# Designing an antibody Fv against a UBN2 domain-containing protein

The target is a UBN2 domain-containing protein from Dorcoceras hygrometricum, possibly just one domain of it. The site is a mostly helical surface that mixes charged and hydrophobic side chains.

Target sequence: MFSKIQTCTIAREIWEKLTQICEGNEETKENKVIVALRKFELIKMKPEETMTEFDERFSSLVIELARLNKTYRNRELDLKVMQALPKE

Starting Fv: VH: QVHLQQSGAELLRPGTSVKMSCKASGYTNPYAYMGWTKQRPGHGLEWIGDIYPDTGSINYNEKFKGKATLTADKSSSTAYMQFSSLTSEDSAIYYCARYSVRLFSQRLDYYWGQGTSVTVSS VL: DIILTQDELSNPVTSGESVSISCRSSKSLLNLFGINLLNWFLQRPGQSPQLLIYLASNRDSGVSDRFSGSGSGTDFTLEISRVKAEDVGVYYCQQILSSPPTFGGGTKLEIK

Predicted structure:
């Protein structure tokens, strides 16, 4: 099972890869992007959650970010994403 | 073991609306999507959109925005698709599918319903 | 939108032979994690589609080992060894890398 430290490391690796693909313009997507980033900042394995359940939940969040066209040219969004990286 | 049961065939007149359903049973991943795909004879498979029941997030193929409306009822594990302003080009088989990806284990689950036949005739 | 191109088989296949079905993508289907987001489905006559191969090369549960998927990036292949009557139908590739997910036009397999 993943520890909180391992979970944070994996989230950071995923996050770094996501920032490499942020491109494009869709103003109507900005609120959805902010909500998705906030979920990414807070994602941690829940107390009663199995690794399979976490994999499913985390993977769906990554897919949601990808579907928002990953076009984070907005510096504020990039900064928020960097703040979600595990320094804990 | 996941089973998707779709609503029955529909015969409709042009200009009307139809709402079809897709009920999931068996073990289901709460983080799976419920998607809809159109198949006309000779036209292959065309994705309409999906709904992510966990957040209610909906993604439409641009071609079907304004035409299709997706909803879901988590308590009954049922998704719905409504088509408006029906024309003969809407005559097709409509499939629901439930799918999810697990990136750490590199797995995909992808299950199809049996399809709902829609016929639009004058 | 990502376009998937599937070639037609020129002739019905003899039972017992092997066949290769191609799928070419207008854009690489490798995601950030090195995973090819391409799936293969079989639709037998009168039935809904059925998942065969997921993520380019993984057989779904219960799928015969006569089916194998290969390829990466933009070029993918589905191989069917010792073709049987039950393999008759239309084979579709699908990409799930970007929205909208798209399907190839399908490759019809018929047996002599």
């Amino acid at each position: 099972m993943f520890s909180k430290i391992q979970t944070c490391t994996i989230a950071r690796e995923i996050w770094e890869k996501l920032t490499q693909i942020c491109e494009g313009n869709e103003e109507t997507k900005e609120n959805k992007v902010i909500v998705a980033l906030r979920k990414f900042e807070l994602i941690k394995m829940k107390p009663e959650e199995t690794m399979t359940e976490f994999d499913e939940r985390f993977s769906s969040l990554v897919i949601e970010l990808a579907r928002l066209n990953k076009t984070y040219r907005n510096r504020e969004l990039d900064l928020k994403v960097m703040q979600a990286l595990p320094k804990e | 073991q996941v089973h998707l049961q779709q609503s029955g065939a529909e015969l409709l007149r042009p200009g009307t609306s139809v709402k079809m359903s897709c009920k999931a049973s068996g073990y289901t991943n709460p983080y799976a999507y419920m998607g809809w795909t159109k198949q006309r004879p000779g036209h292959g498979l065309e994705w309409i959109g999906d709904i992510y029941p966990d957040t209610g997030s909906i993604n439409y193929n641009e071609k079907f925005k304004g035409k299709a409306t997706l909803t879901a009822d988590k308590s009954s594990s049922t998704a719905y698709m409504q088509f408006s302003s029906l024309t003969s080009e809407d005559s097709a088989i409509y499939y629901c599918a439930r799918y999810s990806v697990r990136l750490f284990s590199q797995r995909l689950d992808y299950y199809w319903g049996q399809g709902t036949s829609v016929t639009v005739s004058s | 939108d990502i376009i998937l191109t599937q070639d037609e088989l020129s002739n019905p296949v003899t039972s017992g032979e092997s066949v290769s079905i191609s799928c070419r993508s207008s854009k690489s289907l490798l995601n950030l994690f090195g995973i090819n987001l391409l799936n293969w489905f079989l639709q037998r006559p009168g039935q809904s589609p059925q998942l065969l191969i997921y993520l380019a090369s993984n057989r779904d549960s219960g799928v015969s080992d006569r089916f194998s998927g290969s390829g990466s990036g933009t070029d993918f292949t589905l191989e069917i060894s010792r073709v049987k009557a039950e393999d008759v139908g239309v084979y579709y590739c699908q990409q799930i890398l970007s929205s909208p997910p798209t399907f190839g036009g399908g490759t019809k397999l018929e047996i002599k």

HC and LC mark the binder's heavy and light chains, each numbered sequentially rather than by an antibody scheme. Residues without either label belong to the target. All structures and binding effects here come from calculation, not from experiment.

## 1. HC F104L

HC F104L, in CDR-H3, gives a far better predicted binder. The starting Fv has no reliable placement on the target, whereas HC L104 rests against F54, D55 and F58 and hydrogen-bonds to D55 through its backbone. Leucine may fit this aromatic patch more easily than a rigid ring does. This design becomes the parent sequence, the one on which further edits are made.

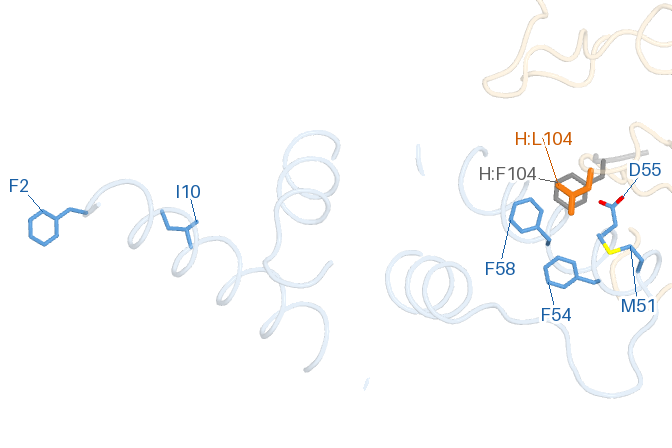
HC F104L near F54, D55 and F58, with the old side chain gray, the new one orange and target residues blue. The close-ups each come from a single predicted structure, whose polar contacts are dashed; the text goes by what most predictions agree on, which may be fewer bonds.

## 2. HC Y33D

The calculation disfavors HC Y33D. The CDR-H1 tyrosine lies against I63, E64 and R67 and hydrogen-bonds to E64. Aspartate holds no lasting contact, and the Fv binds in a different pose. A short acid probably cannot replace the ring's surface and may be repelled by E64. The parent sequence stands.

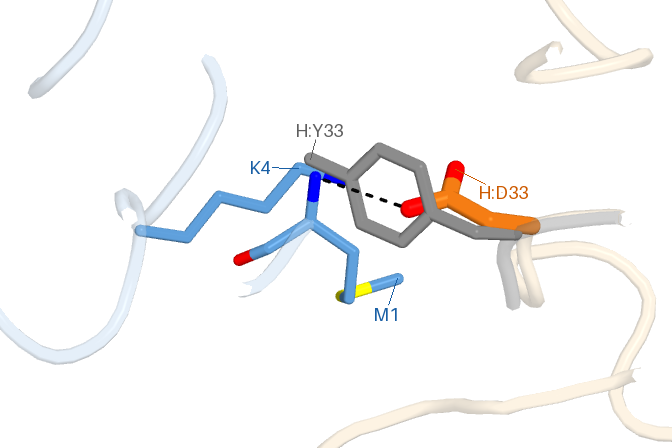
HC Y33D with M1 and K4, the old binder superimposed on the new pose.

## 3. HC V101I + LC F33N + LC L97Y

This step is computed to be favorable. In CDR-L1, LC F33 leans on F58, while LC N33 instead lies along R73 and N74, hydrogen-bonding to N74 and to the backbone of Y72 and N74. HC 101 touches I63 either way, and LC 97 has no stable contact before or after. HC Y33 loses E64, and HC R102 loses T52. The new hydrogen bonds are a plausible source of the gain, though the step does not isolate them. All three edits enter the parent sequence.

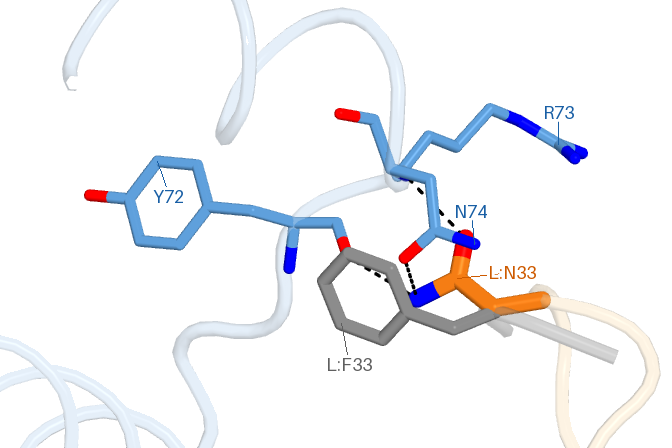
LC F33N beside Y72, R73 and N74, the old binder overlaid on the new pose.

## 4. HC L104V + HC S105G + LC L32F

The combination is a poorer predicted binder. HC V104 keeps D55 but no longer reaches F54, F58 or V81, and HC G105 lacks the hydroxyl that bonds to D55. LC F32 extends its contact from R73 to T71 and Y72, which apparently does not make up for the trimmed CDR-H3. None is kept.

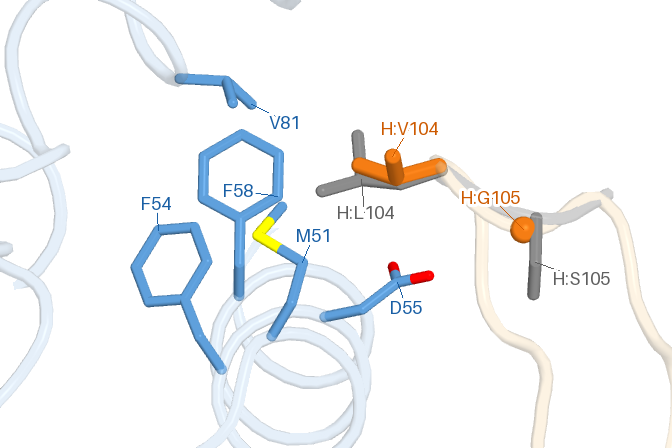
HC L104V + HC S105G near F54, D55, F58 and V81.

## 5. HC D50N

HC D50N is strongly disfavored by the calculation. The CDR-H2 aspartate forms a salt bridge with R67. Asparagine, similar in size but neutral, makes no persistent contact, and the pose changes. The charge therefore seems to help position this parent sequence, which retains HC D50.

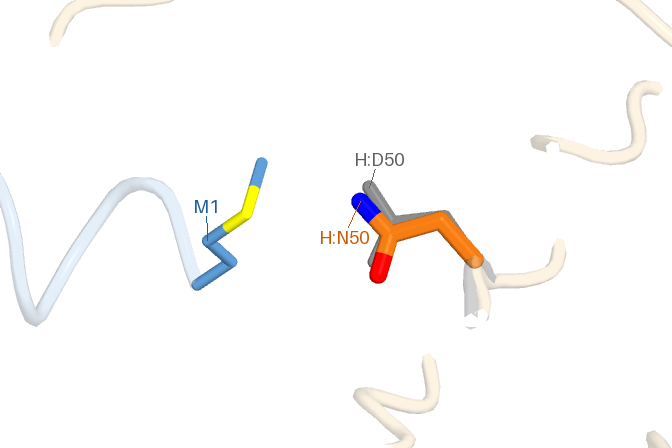
HC D50N with M1, the old binder placed onto the new pose.

## 6. LC N33L

LC N33L is computed to be unfavorable. Leucine contacts N74 and L77 and has a backbone hydrogen bond to N74, but it cannot make the amide's bonds to Y72 and N74. Polar pairing appears to be worth more here than nonpolar surface. The asparagine stays.

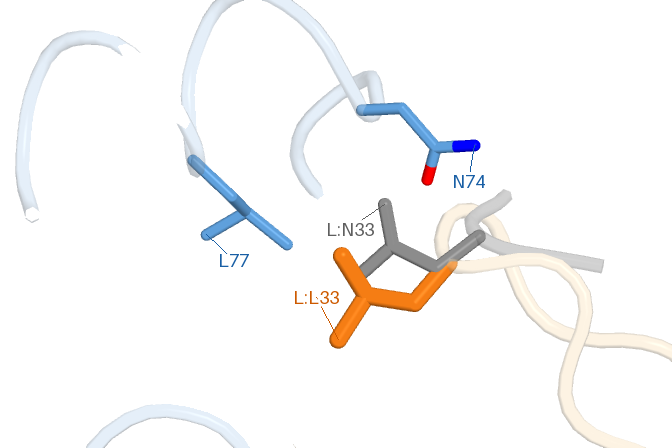
LC N33L beside N74 and L77, the old binder overlaid on the new pose.

## 7. HC Y31I + HC Y33W + LC L32V

These edits yield a much poorer predicted binder. HC Y31 covers E56, R57 and S60, all of which isoleucine gives up. HC W33 only grazes S60, E64 and R67, where tyrosine sits against I63 and R67, and LC V32 just brushes R73. The pose shifts and HC Y52 loses its hydrogen bond to S60. With three contacts loosened together, no single edit can be blamed, and all are dropped.

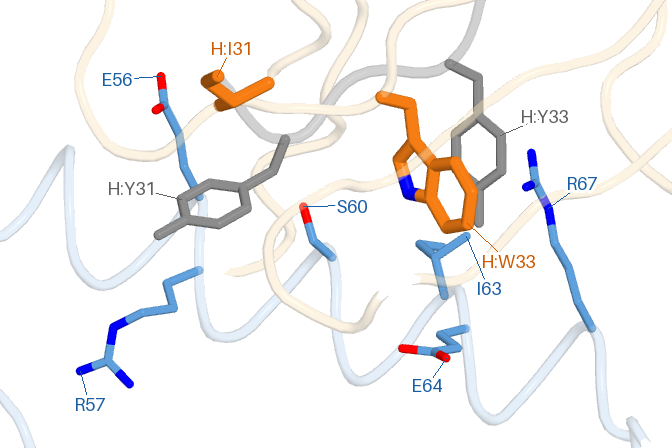
HC Y31I + HC Y33W near E56, R57, S60, I63, E64 and R67.

## 8. HC T55D

The calculation strongly disfavors HC T55D. The CDR-H2 threonine scarcely meets E64, while aspartate forms a salt bridge with K39. HC N29 and HC Y33 gain hydrogen bonds to E56 and E64, but HC Y31 leaves S60 and HC Y33 leaves I63 and R67. The new ion pair may come at the expense of aromatic packing. The parent sequence is unchanged.

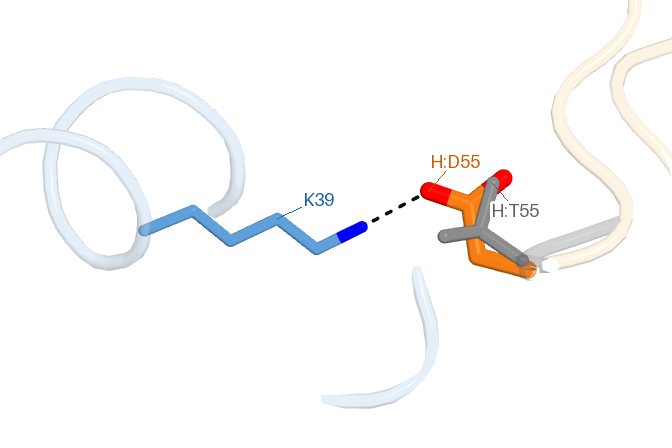
HC T55D with K39, the old binder superimposed on the new pose.

## 9. HC Y31R + HC S57G + HC Y99K

This set is computed to be highly unfavorable. HC R31 keeps only S60 of the tyrosine's partners, HC G57 trades a glancing contact with K32 for one with I21, and HC K99 loses a faint contact with R67. The pose moves, breaking the bond from HC Y52 to S60. Positive charges near R57 and R67 may contribute. The edits are discarded.

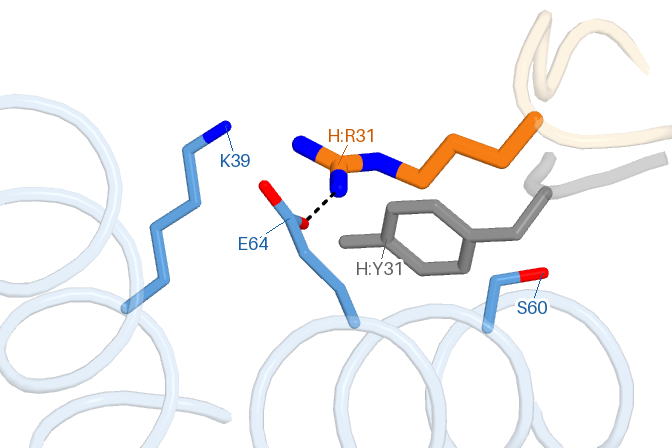
HC Y31R with K39, S60 and E64, the old binder overlaid on the new pose.

## 10. HC N29S + LC N31I + LC L32Y

The result is a better predicted binder. LC Y32 leaves the leucine's partner, R73, to lie on N74, L77 and D78 and hydrogen-bond to D78. A ring tipped with a hydroxyl suits such a mixed surface. LC 31, previously out of contact, now skims V62, A66, Y72 and N74, and HC S29 turns a packing contact with E56 into a hydrogen bond.

The pose shifts: HC Y31 gains E49 and E53 and HC S100 bonds to E56, while HC Y33 releases I63 and R67. The three edits share the credit and join the parent sequence.

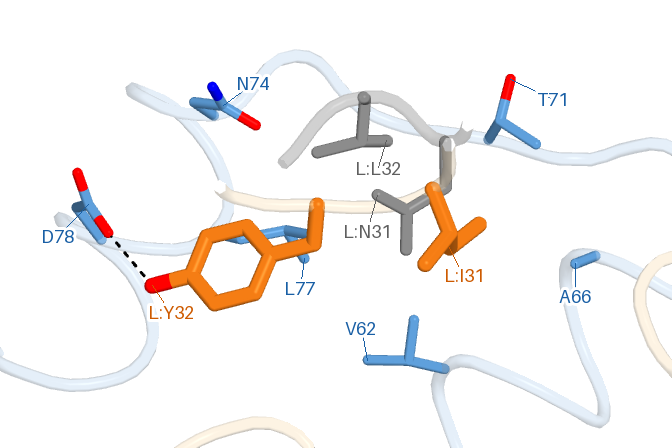
LC N31I + LC L32Y near V62, A66, N74, L77 and D78, the old binder placed onto the new pose.

## 11. HC Y31D

HC Y31D makes a poorer predicted binder. Tyrosine spans E53, E56 and R57, with hydrogen bonds to E49 and, through its backbone, S60. Aspartate loses these and sits near the like-charged E56, which also loses its bond to HC S100. Lost coverage and repulsion probably both matter, and the tyrosine remains.

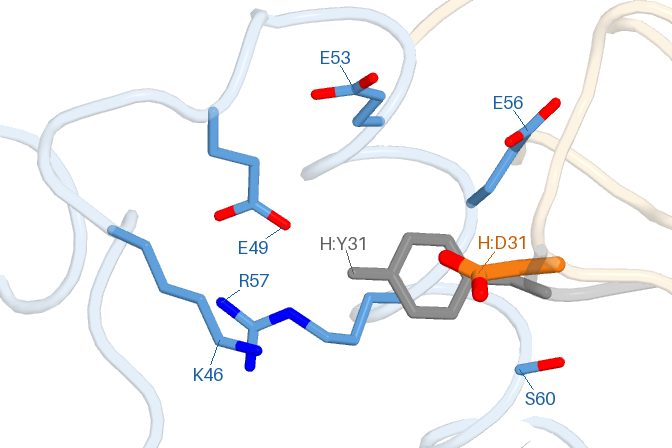
HC Y31D among E49, E53, E56, R57 and S60.

## 12. HC D50E + HC R102T + HC L104K

The calculation heavily disfavors this step, and no dependable pose remains. In the parent sequence, HC D50 pairs with R67, HC R102 lies across T52, D55 and E56, and HC L104 fills the hydrophobic patch. Burying lysine there is likely costly, but the effects cannot be separated. Nothing carries forward.

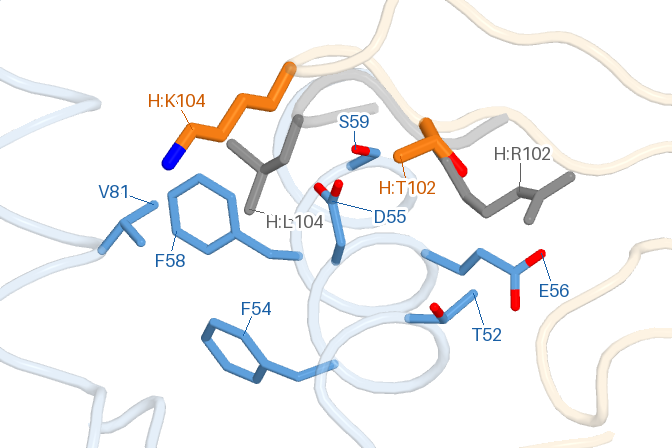
HC R102T + HC L104K near T52, F54, D55, E56, F58 and V81.

## 13. HC R102N

HC R102N is a far poorer predicted binder. Asparagine still meets D55 and E56 but no longer T52. That small contact change hardly explains so large a drop, which may instead reflect removing a positive charge beside two acids. Arginine is retained.

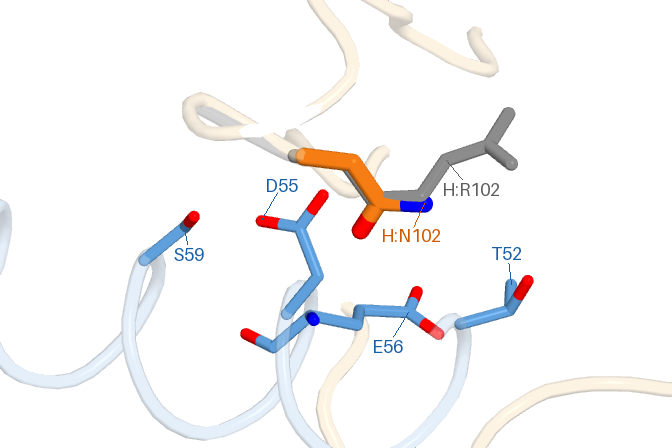
HC R102N near T52, D55 and E56.

## 14. HC S100V + HC I101V

The pair is favored by the calculation. HC V100 packs against E56 in place of serine's hydrogen bond, and HC V101, the starting residue again, keeps I63 but gives up S59. HC Y99 now hydrogen-bonds to R67, LC I31 settles on V62 and LC Y97 on A66. HC Y31 loses E49 and E53, and the HC D50 salt bridge disappears, so that pairing is evidently not needed in every design. The gain may come from this wider resettling. Both edits enter the parent sequence.

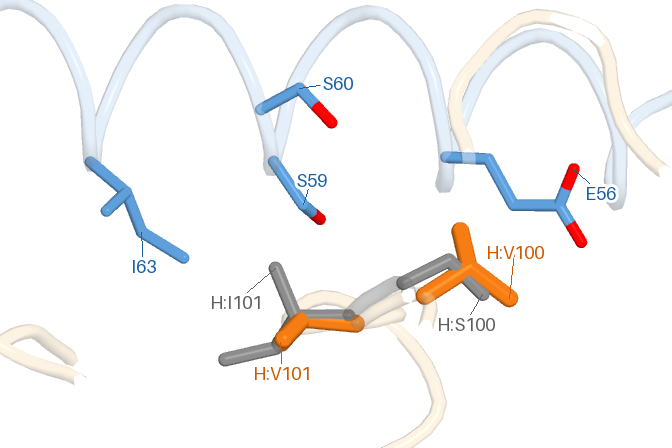
HC S100V + HC I101V near E56, S59, S60 and I63.

## 15. HC S29R + HC Y52D + HC L104T

This combination is computed to be unfavorable. HC R29 replaces a hydrogen bond to E56 with a salt bridge, and HC 52 has no stable contact in either form. HC T104 adds a hydrogen bond to D55 and keeps F58 but loses F54 and V81, while HC Y31 loses its backbone bond to S60. The added polar contacts apparently fail to offset these losses, and the edits are not kept.

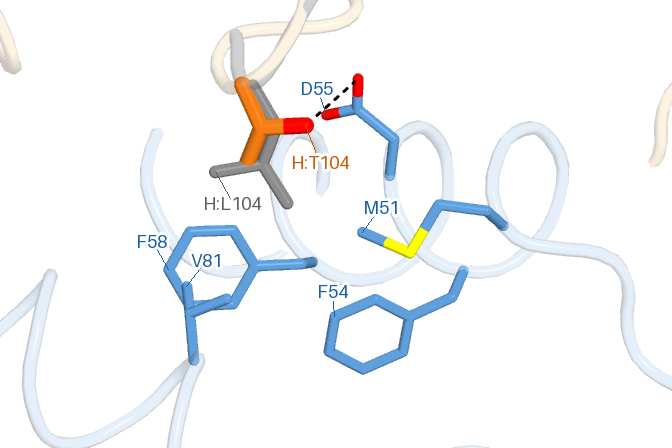
HC L104T near F54, D55, F58 and V81.

## The resulting design

The best design is that of step 14, a far better predicted binder than the start, with a confidently modelled interface. It carries HC N29S + S100V + F104L and LC N31I + L32Y + F33N + L97Y.

Final Fv: VH: QVHLQQSGAELLRPGTSVKMSCKASGYTSPYAYMGWTKQRPGHGLEWIGDIYPDTGSINYNEKFKGKATLTADKSSSTAYMQFSSLTSEDSAIYYCARYVVRLLSQRLDYYWGQGTSVTVSS VL: DIILTQDELSNPVTSGESVSISCRSSKSLLIYNGINLLNWFLQRPGQSPQLLIYLASNRDSGVSDRFSGSGSGTDFTLEISRVKAEDVGVYYCQQIYSSPPTFGGGTKLEIK

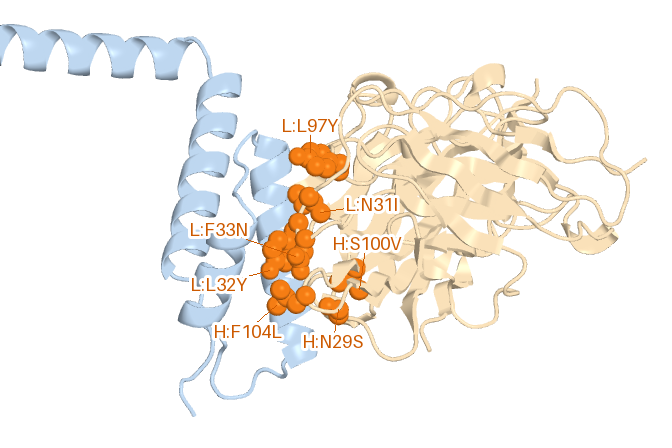
The final complex, with the target pale blue, the binder pale orange and side chains that differ from the start as orange spheres.

## What this target wants

The predictions favor a CDR-H3 anchored by leucine at HC 104, against F54, F58 and V81. The backbone of HC 103 to 105 and the HC S105 hydroxyl hydrogen-bond to D55. Beside the acidic D55 and E56, they favor arginine at HC 102 and tyrosine at HC 31, with HC S29 bonding to E56.

In CDR-L1, the favored design has tyrosine at LC 32 reaching L77 and D78, and asparagine at LC 33 beside N74. Aliphatic side chains at HC 101, HC 103, LC 31 and LC 37 cover V62 and I63. R67 is held by hydrogen bonds from HC Y99 and the backbone of LC 96 and 97.

The calculations argue against aspartate at HC 31, 33 or 55, asparagine at HC 50 or 102, and leucine at LC 33. Phenylalanine at HC 104 fares badly, and smaller or polar residues there appear only in disfavored combinations. A new salt bridge does not ensure better predicted binding, particularly when existing packing is lost with it.